The target is a PPOX class F420-dependent oxidoreductase from Actinomycetota, or possibly one domain of it. The site combines a strand surface and nearby helices with a long loop of hydrophobic and charged residues.

Target sequence: MAISDDARTLLEQPLFASLATIGPDGHPQVTVVWLHVEGDHVVFNTAEGRAKHRNMAADPRVTILLLDPANGYRYAELRGTVAMTTEGGDAGIDALAQKYLGTDYPFQRDGEVRVQCLMSIDSEHWMG

The starting design is a 94-residue minibinder: SRRREREERVVEILREKLEELRDLIGNGSSMPEIRRAFRQVRLAFKMYFASLGDADDVPAPAGFRITPEVLAGAPPEMRELYREFQRIARAYGF

A model of the two together, with the target as the first chain:
């Protein structure tokens, strides 16, 4: 589905968003990610071998919480599914770093493989 | 050597961003521009110092604090850059 104008306004900011993934026994794992928007996809980035990477590989359903940093009672829950690729993974984390740090990503570890994550939105729910 | 080269690159990036922040302040740039540059420098320092620990993916900078112990673990040039950043923050009310 299309991303609403309100969600786009939050996503344009350098938010620290909460990403929930489904763990091996169904227990959710929640971590913070950087985000931006490409068309109607929410885009984030991880690395091979991280728990969230393994979780999304096993079950691509994810939930993202977008909390308005100016108003803690205003937030959106986005649910959807993620498609992952290593193609363009380095360019993807560089693009996110340009948004959040104003520079290409300087912290990539030796042997680290970046994974671009494209989330398709199935539902959007607002509070506030 | 590859770790050392990456650390030298990160130090150089932080030096450049800190100079950019100082230039924006000295030139009387708009407050939104100065605040954005300040936040970017602060985030870069938090990420550098969190990377000295066992952080997953992208650290959550709101909860991470750069303590004197954390600072002491960094190379001298990084410690000096961070102290200069702290002086700017105090002097300009950030």

Every structure and binding effect here comes from computation, and none has been measured. Each step applies one or more substitutions to the running best.

Problem: Can I order Y48Q without worrying about losing predicted binding?

Solution: No, binding likely drops sharply. Tyr48, on the binder's second helix, packs against the target's Phe107, and with glutamine there the model finds no convincing complex. A smaller, polar amide is probably a poor substitute for an aromatic ring beside phenylalanine.

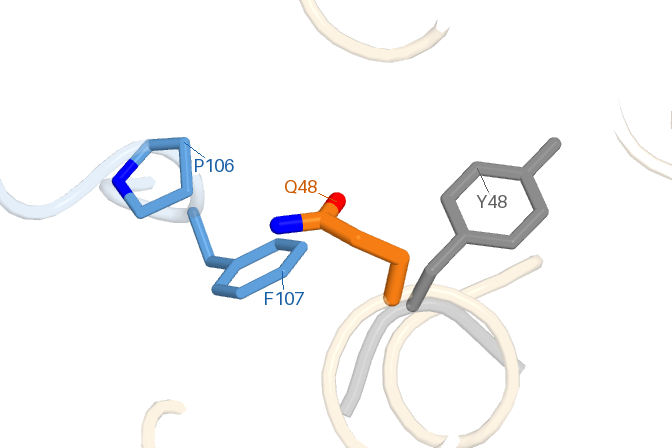
Y48Q laid onto the earlier pose near target Pro106 and Phe107, with the old side chain gray, the new one orange and target residues blue. Dashes in these pictures mark polar contacts in a single prediction; the text follows the consensus of the predictions, so the two can differ.

Problem: Does the V41I+V58D+A60P variant retain less predicted affinity than the running best?

Solution: No, it is predicted to hold more, and it becomes the running best. In the binder's loop, Val58 has no lasting contact, whereas Asp58 forms a salt bridge with the target's Lys52. Pro60 gives up alanine's faint touch on target Val32, and position 41 in the second helix stays out of contact. The charge pair is a plausible explanation, though the substitutions are not tested separately.

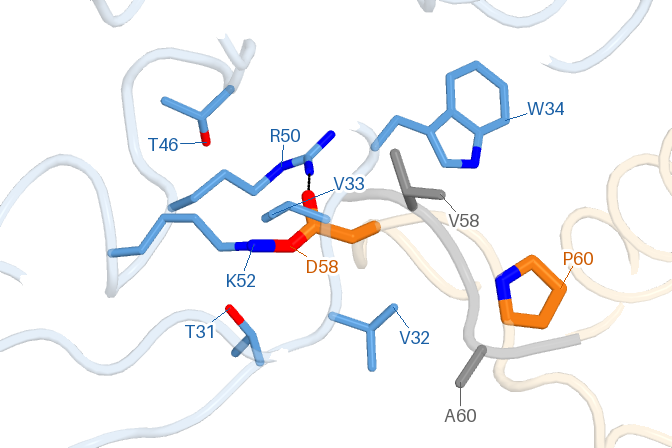
V58D and A60P with target Val32, Trp34, Arg50 and Lys52.

Problem: For Y48Q+D57E+P59Y, what is the direction of any predicted change in binding?

Solution: Steeply downward, with no reliable pose. Beforehand, the binder's Pro59 rests on target Trp34, while its Tyr48 and Asp57 graze target Phe107 and Arg50, respectively. Y48Q has already done badly alone, so this says little about the loop substitutions.

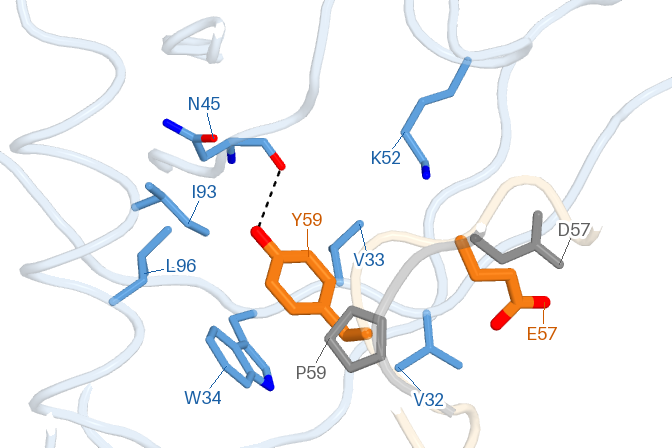
P59Y and D57E with target Val32, Val33, Trp34 and Lys52.

Problem: Could Y48Q alone, on the updated running best, give a tighter modelled hold?

Solution: No, the modelled hold is far looser, and the binder again cannot be placed with confidence. Its Tyr48 only brushes target Phe107 here, too lightly to explain such a loss. The ring may also support the binder's own fold.

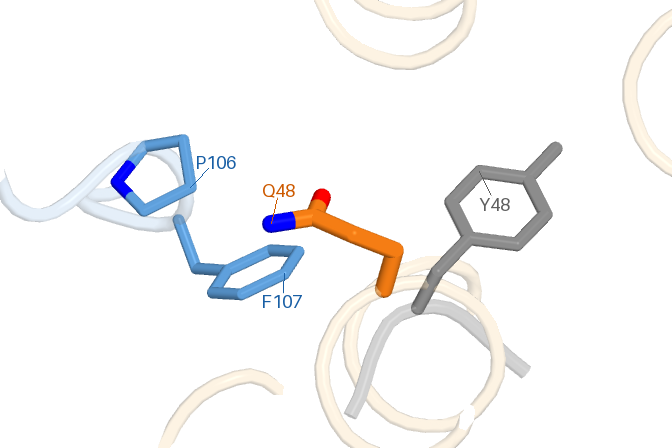
Y48Q laid onto the earlier pose beside target Pro106 and Phe107.

Problem: If the running best acquires V10Y, which way would binding be expected to move?

Solution: Far downward, most likely. Val10, on the binder's first helix, sits against target Phe107, and tyrosine leaves no trustworthy pose. Aromatic rings often pair well, but this one may need more room than the valine occupies.

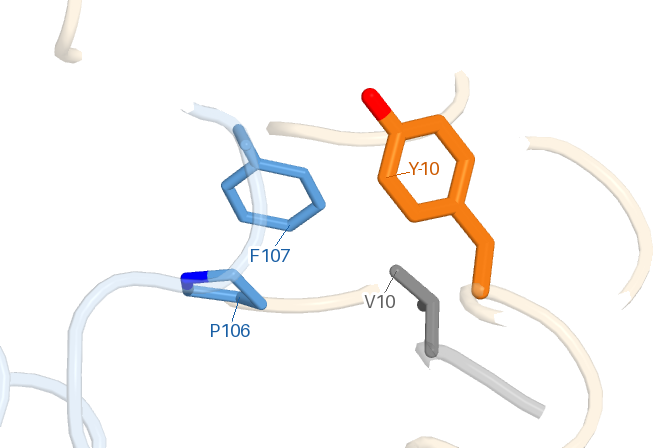
V10Y next to target Pro106 and Phe107.

Problem: Can I order R2Q+I13W+D57E and expect to keep binding?

Solution: No, predicted binding falls heavily and the docking becomes uncertain. In the running best, the binder's Arg2 lies against target Asp110, Ile13 against Thr103 and Pro106, and Asp57 just reaches Arg50. Tryptophan could crowd the target's loop, and glutamine removes a positive charge near an acid, but neither effect is isolated.

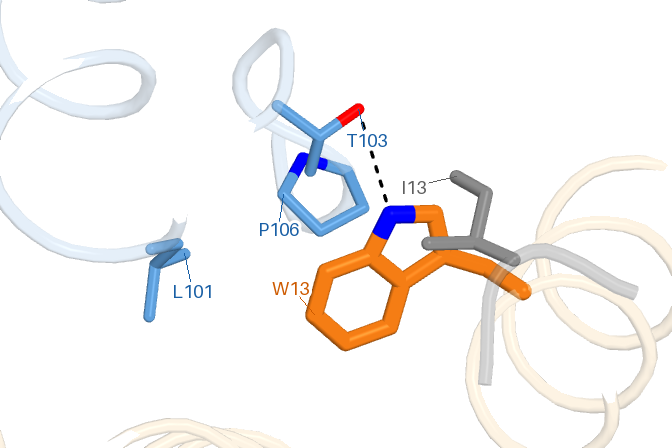
I13W with target Leu101, Thr103 and Pro106.

Problem: Does I13L+S51Q+D57I retain less computed affinity than the running best?

Solution: Yes, it is computed to retain less. The binder's Leu13 keeps target Thr103 but loses Pro106, and Ile57 drops the light contact with Arg50. Binder position 51, in the second helix, trades a faint touch on target Arg109 for packing on Phe107 and a hydrogen bond to its backbone. That gain apparently fails to offset the losses, which may include the snug fit of isoleucine's branched shape at position 13.

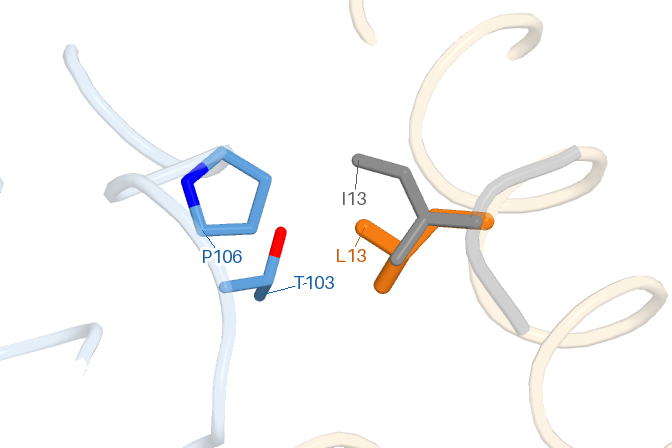
I13L beside target Thr103 and Pro106.

Problem: For R3M+R6H+I13N, which direction does predicted binding take?

Solution: Sharply downward, leaving no dependable complex. The binder's Arg6 had a salt bridge to target Asp110 and a hydrogen bond to the Gln108 backbone, with Arg3 skimming Asp110. Histidine is shorter and mostly neutral, and asparagine puts a polar group where Ile13 met target Thr103 and Pro106. Lost charge and lost packing could both contribute.

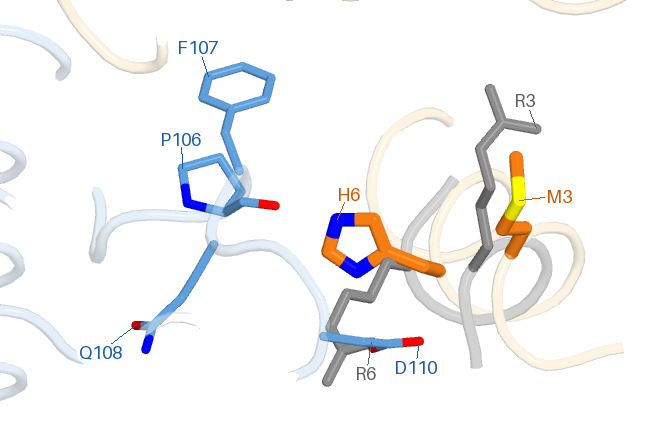
R6H and R3M laid onto the earlier pose near target Phe107, Gln108 and Asp110.

Problem: Could Q40F+D56F+D58E tighten the modelled hold?

Solution: No, the modelled hold is much looser and no clear pose emerges. Before the change, the binder's Gln40 packs on target Leu101, Asp56 pairs with Arg109 and hydrogen-bonds through its backbone to Arg50, and Asp58 pairs with Lys52. Phenylalanine cannot replace an acid in a salt bridge, which makes D56F a suspect, though the other substitutions add bulk too.

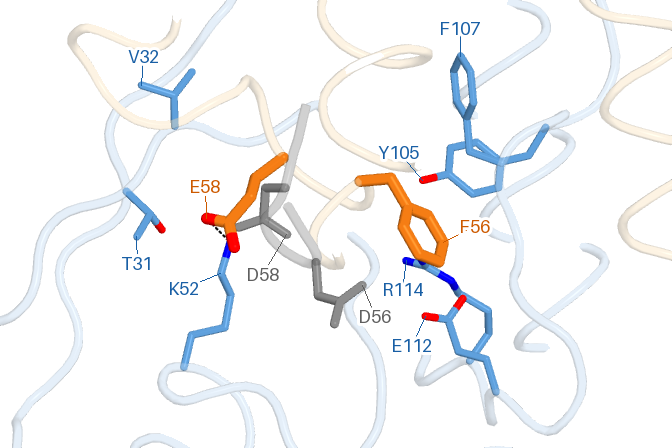
D58E and D56F with target Lys52, Tyr105, Phe107 and Arg114.

Problem: Suppose the running best acquires R2L+R3A+L43F: where would predicted binding go?

Solution: Well down, most likely, with the binder's placement unresolved. Its Leu43 nestles among target Phe16, Tyr100 and Leu101, where a rigid ring may not fit. Removing the binder's Arg2 and Arg3 also strips positive charge from beside target Asp110, so the cause stays open.

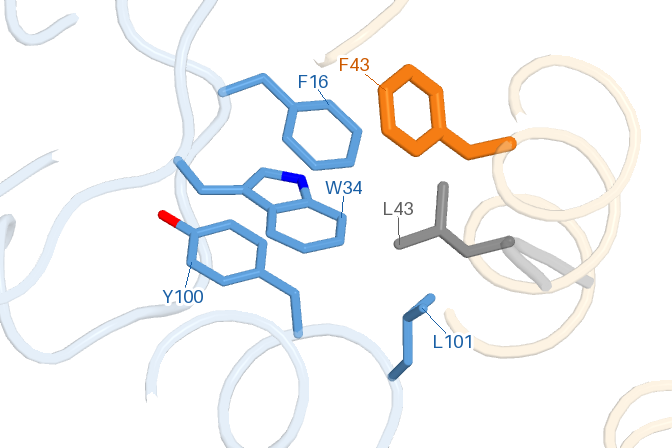
L43F among target Phe16, Trp34, Tyr100 and Leu101.

Problem: Can I order I13T+K17S+Q40K without risking predicted binding?

Solution: No, a large drop is likely, and the model settles on no pose. The binder's Lys17 had hydrogen-bonded to the backbone of target Leu101, a distance serine probably cannot span. Threonine also offers target Thr103 and Pro106 less hydrophobic surface than Ile13 did, while binder Lys40 would bring a charge beside Leu101.

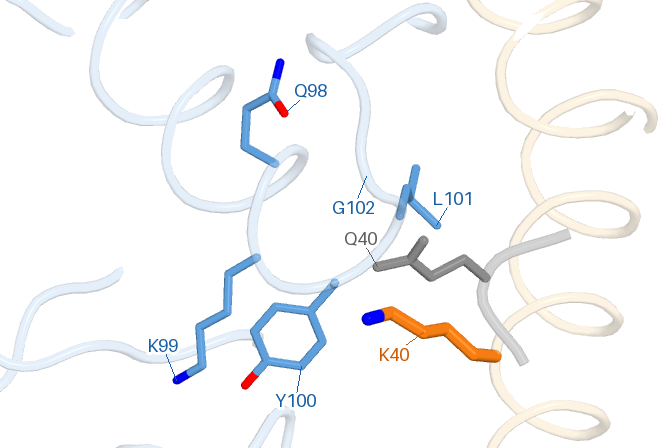
Q40K near target Lys99, Tyr100 and Leu101.

Problem: Does the M47I variant retain less predicted affinity than the running best?

Solution: No, it is predicted to retain about the same, and Met47 stays. On the binder's second helix, isoleucine keeps methionine's packing against target Trp34, Leu101 and Phe107, losing only Tyr105. This hydrophobic patch seems to accept either shape.

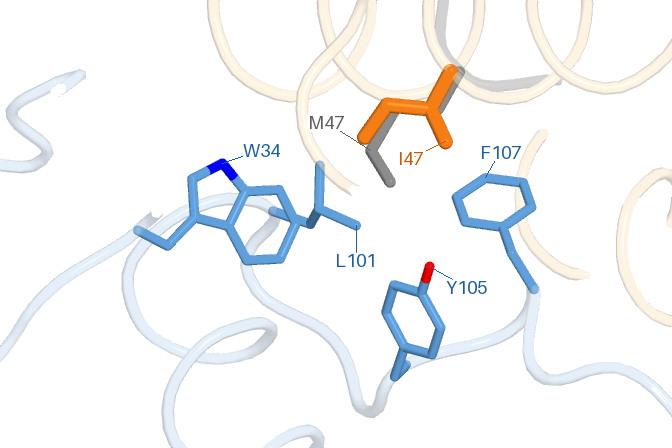
M47I with target Trp34, Leu101, Tyr105 and Phe107.

Problem: For I34L+A55V+D57E, which way does computed binding shift?

Solution: Upward: computed binding improves, and this is the new running best. The binder's Val55 keeps the backbone hydrogen bond to target Arg109, Glu57 lightly touches Thr31 as well as Arg50, and Leu34 stays off the interface. Binder Lys17 also gains packing on target Thr103. These small shifts do not clearly explain the gain, but they show that D57E can be tolerated.

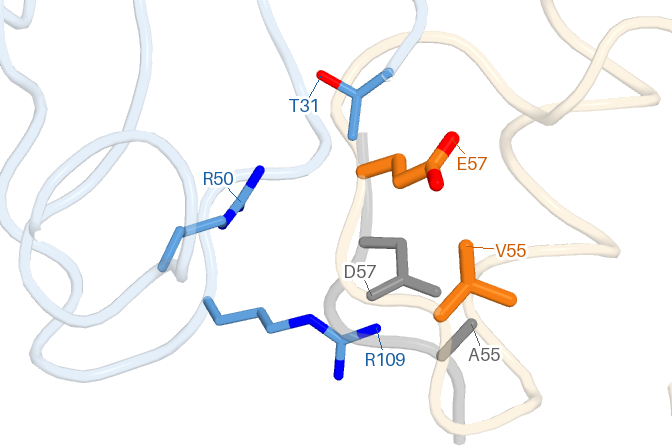
D57E and A55V with target Thr31, Arg50 and Arg109.

Problem: Could A44L give the binder a tighter predicted hold?

Solution: Yes, a tighter hold is predicted, and the substitution is kept. Ala44, on the binder's second helix, scarcely reaches target Leu101 and Phe107. Leucine packs on both and on Thr103, apparently filling spare room. Elsewhere, binder Arg39 meets target Pro14 and Asp56 gains a backbone hydrogen bond to Arg50, while Lys17 loses its Thr103 packing.

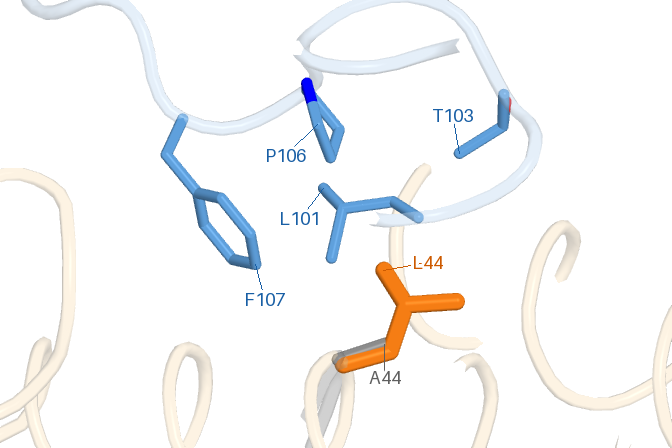
A44L with target Leu101, Thr103, Pro106 and Phe107.

Problem: If the running best takes on E5R+Y48Q+P59Y, which way would modelled binding move?

Solution: Far downward, most likely. The binder's Gln48 still packs on target Phe107, and Tyr59 adds Phe16 and Val33 to proline's contacts with Val32 and Trp34. Binder position 5 touches nothing steadily either way. However, binder Lys17 loses its hydrogen bond to target Leu101, and Arg39 leaves Pro14. Broader local contact need not help the whole interface, and Y48Q remains a suspect.

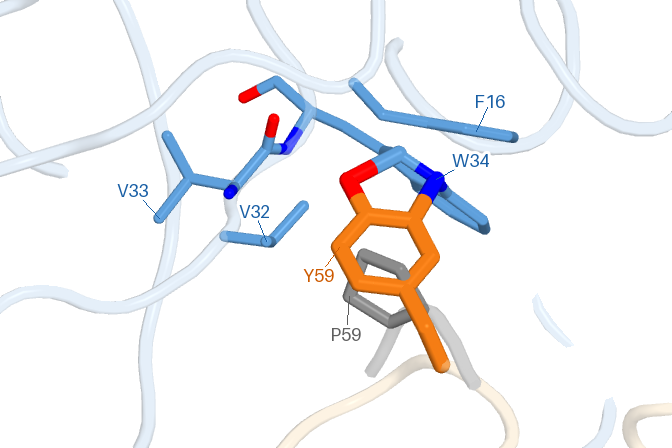
P59Y with target Phe16, Val32, Val33 and Trp34.

Problem: Can I order K17R+Q40N+P59R without fear of losing predicted binding?

Solution: No, binding likely drops a long way. The binder's Arg17 keeps a hydrogen bond to the target's Gly102 backbone and adds one to Thr103, but loses the Leu101 bond and Gly102 packing. Binder Asn40 still meets Leu101, while Arg59 keeps Val32 and loses Trp34. Binder Arg39 gains a hydrogen bond to the Pro14 backbone, and Val10 slips off Pro106. The new polar contacts may be poor compensation for the lost packing.

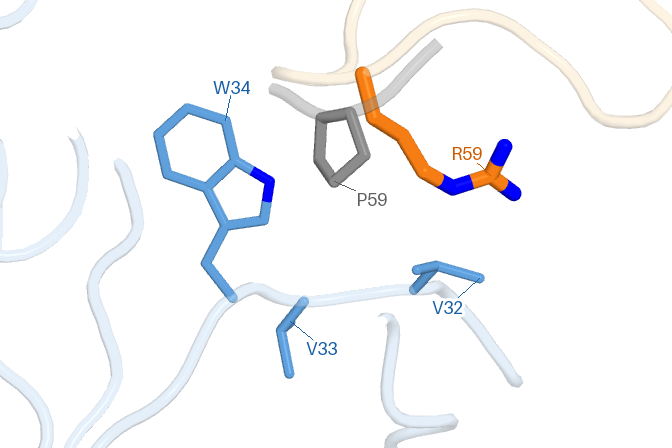
P59R with target Val32, Val33 and Trp34.

The best design overall carries V41I+V58D+A60P, I34L+A55V+D57E and A44L. It is predicted to bind far better than the start, with a confidently modelled interface.

Final sequence: SRRREREERVVEILREKLEELRDLIGNGSSMPELRRAFRQIRLLFKMYFASLGDVDEDPPPAGFRITPEVLAGAPPEMRELYREFQRIARAYGF

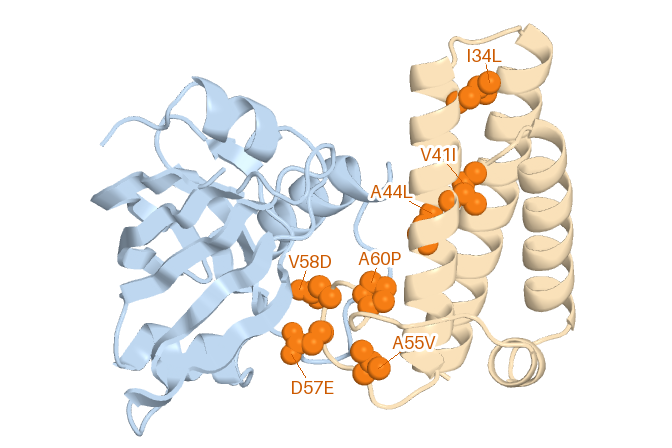
The final complex, with the target pale blue, the binder pale orange and side chains that differ from the start as orange spheres.

The predictions favor a hydrophobic face over the target's Leu101 and Phe107. The binder's second helix supplies Leu43, Leu44, methionine or isoleucine at 47, and Tyr48. Its first helix fits compact Val10 and Ile13 against target Pro106, with Lys17 reaching the Leu101 and Gly102 backbone and Arg2 near Asp110.

In the binder's loop, the predictions favor acids facing the target's basic residues. In the final model, binder Glu57 pairs with Lys52, and Asp58 pairs with Arg50 and Arg114 while hydrogen-bonding to Tyr105. The backbones of binder Val55 and Asp56 bond to Arg109 and Arg50, and Pro59 rests on Val32 and Trp34.

The clearest substitutions to avoid are Y48Q and V10Y. Replacing binder Ile13, Lys17, Leu43, Asp56, Pro59 or the early arginines also looks risky, although that evidence comes only from combined substitutions.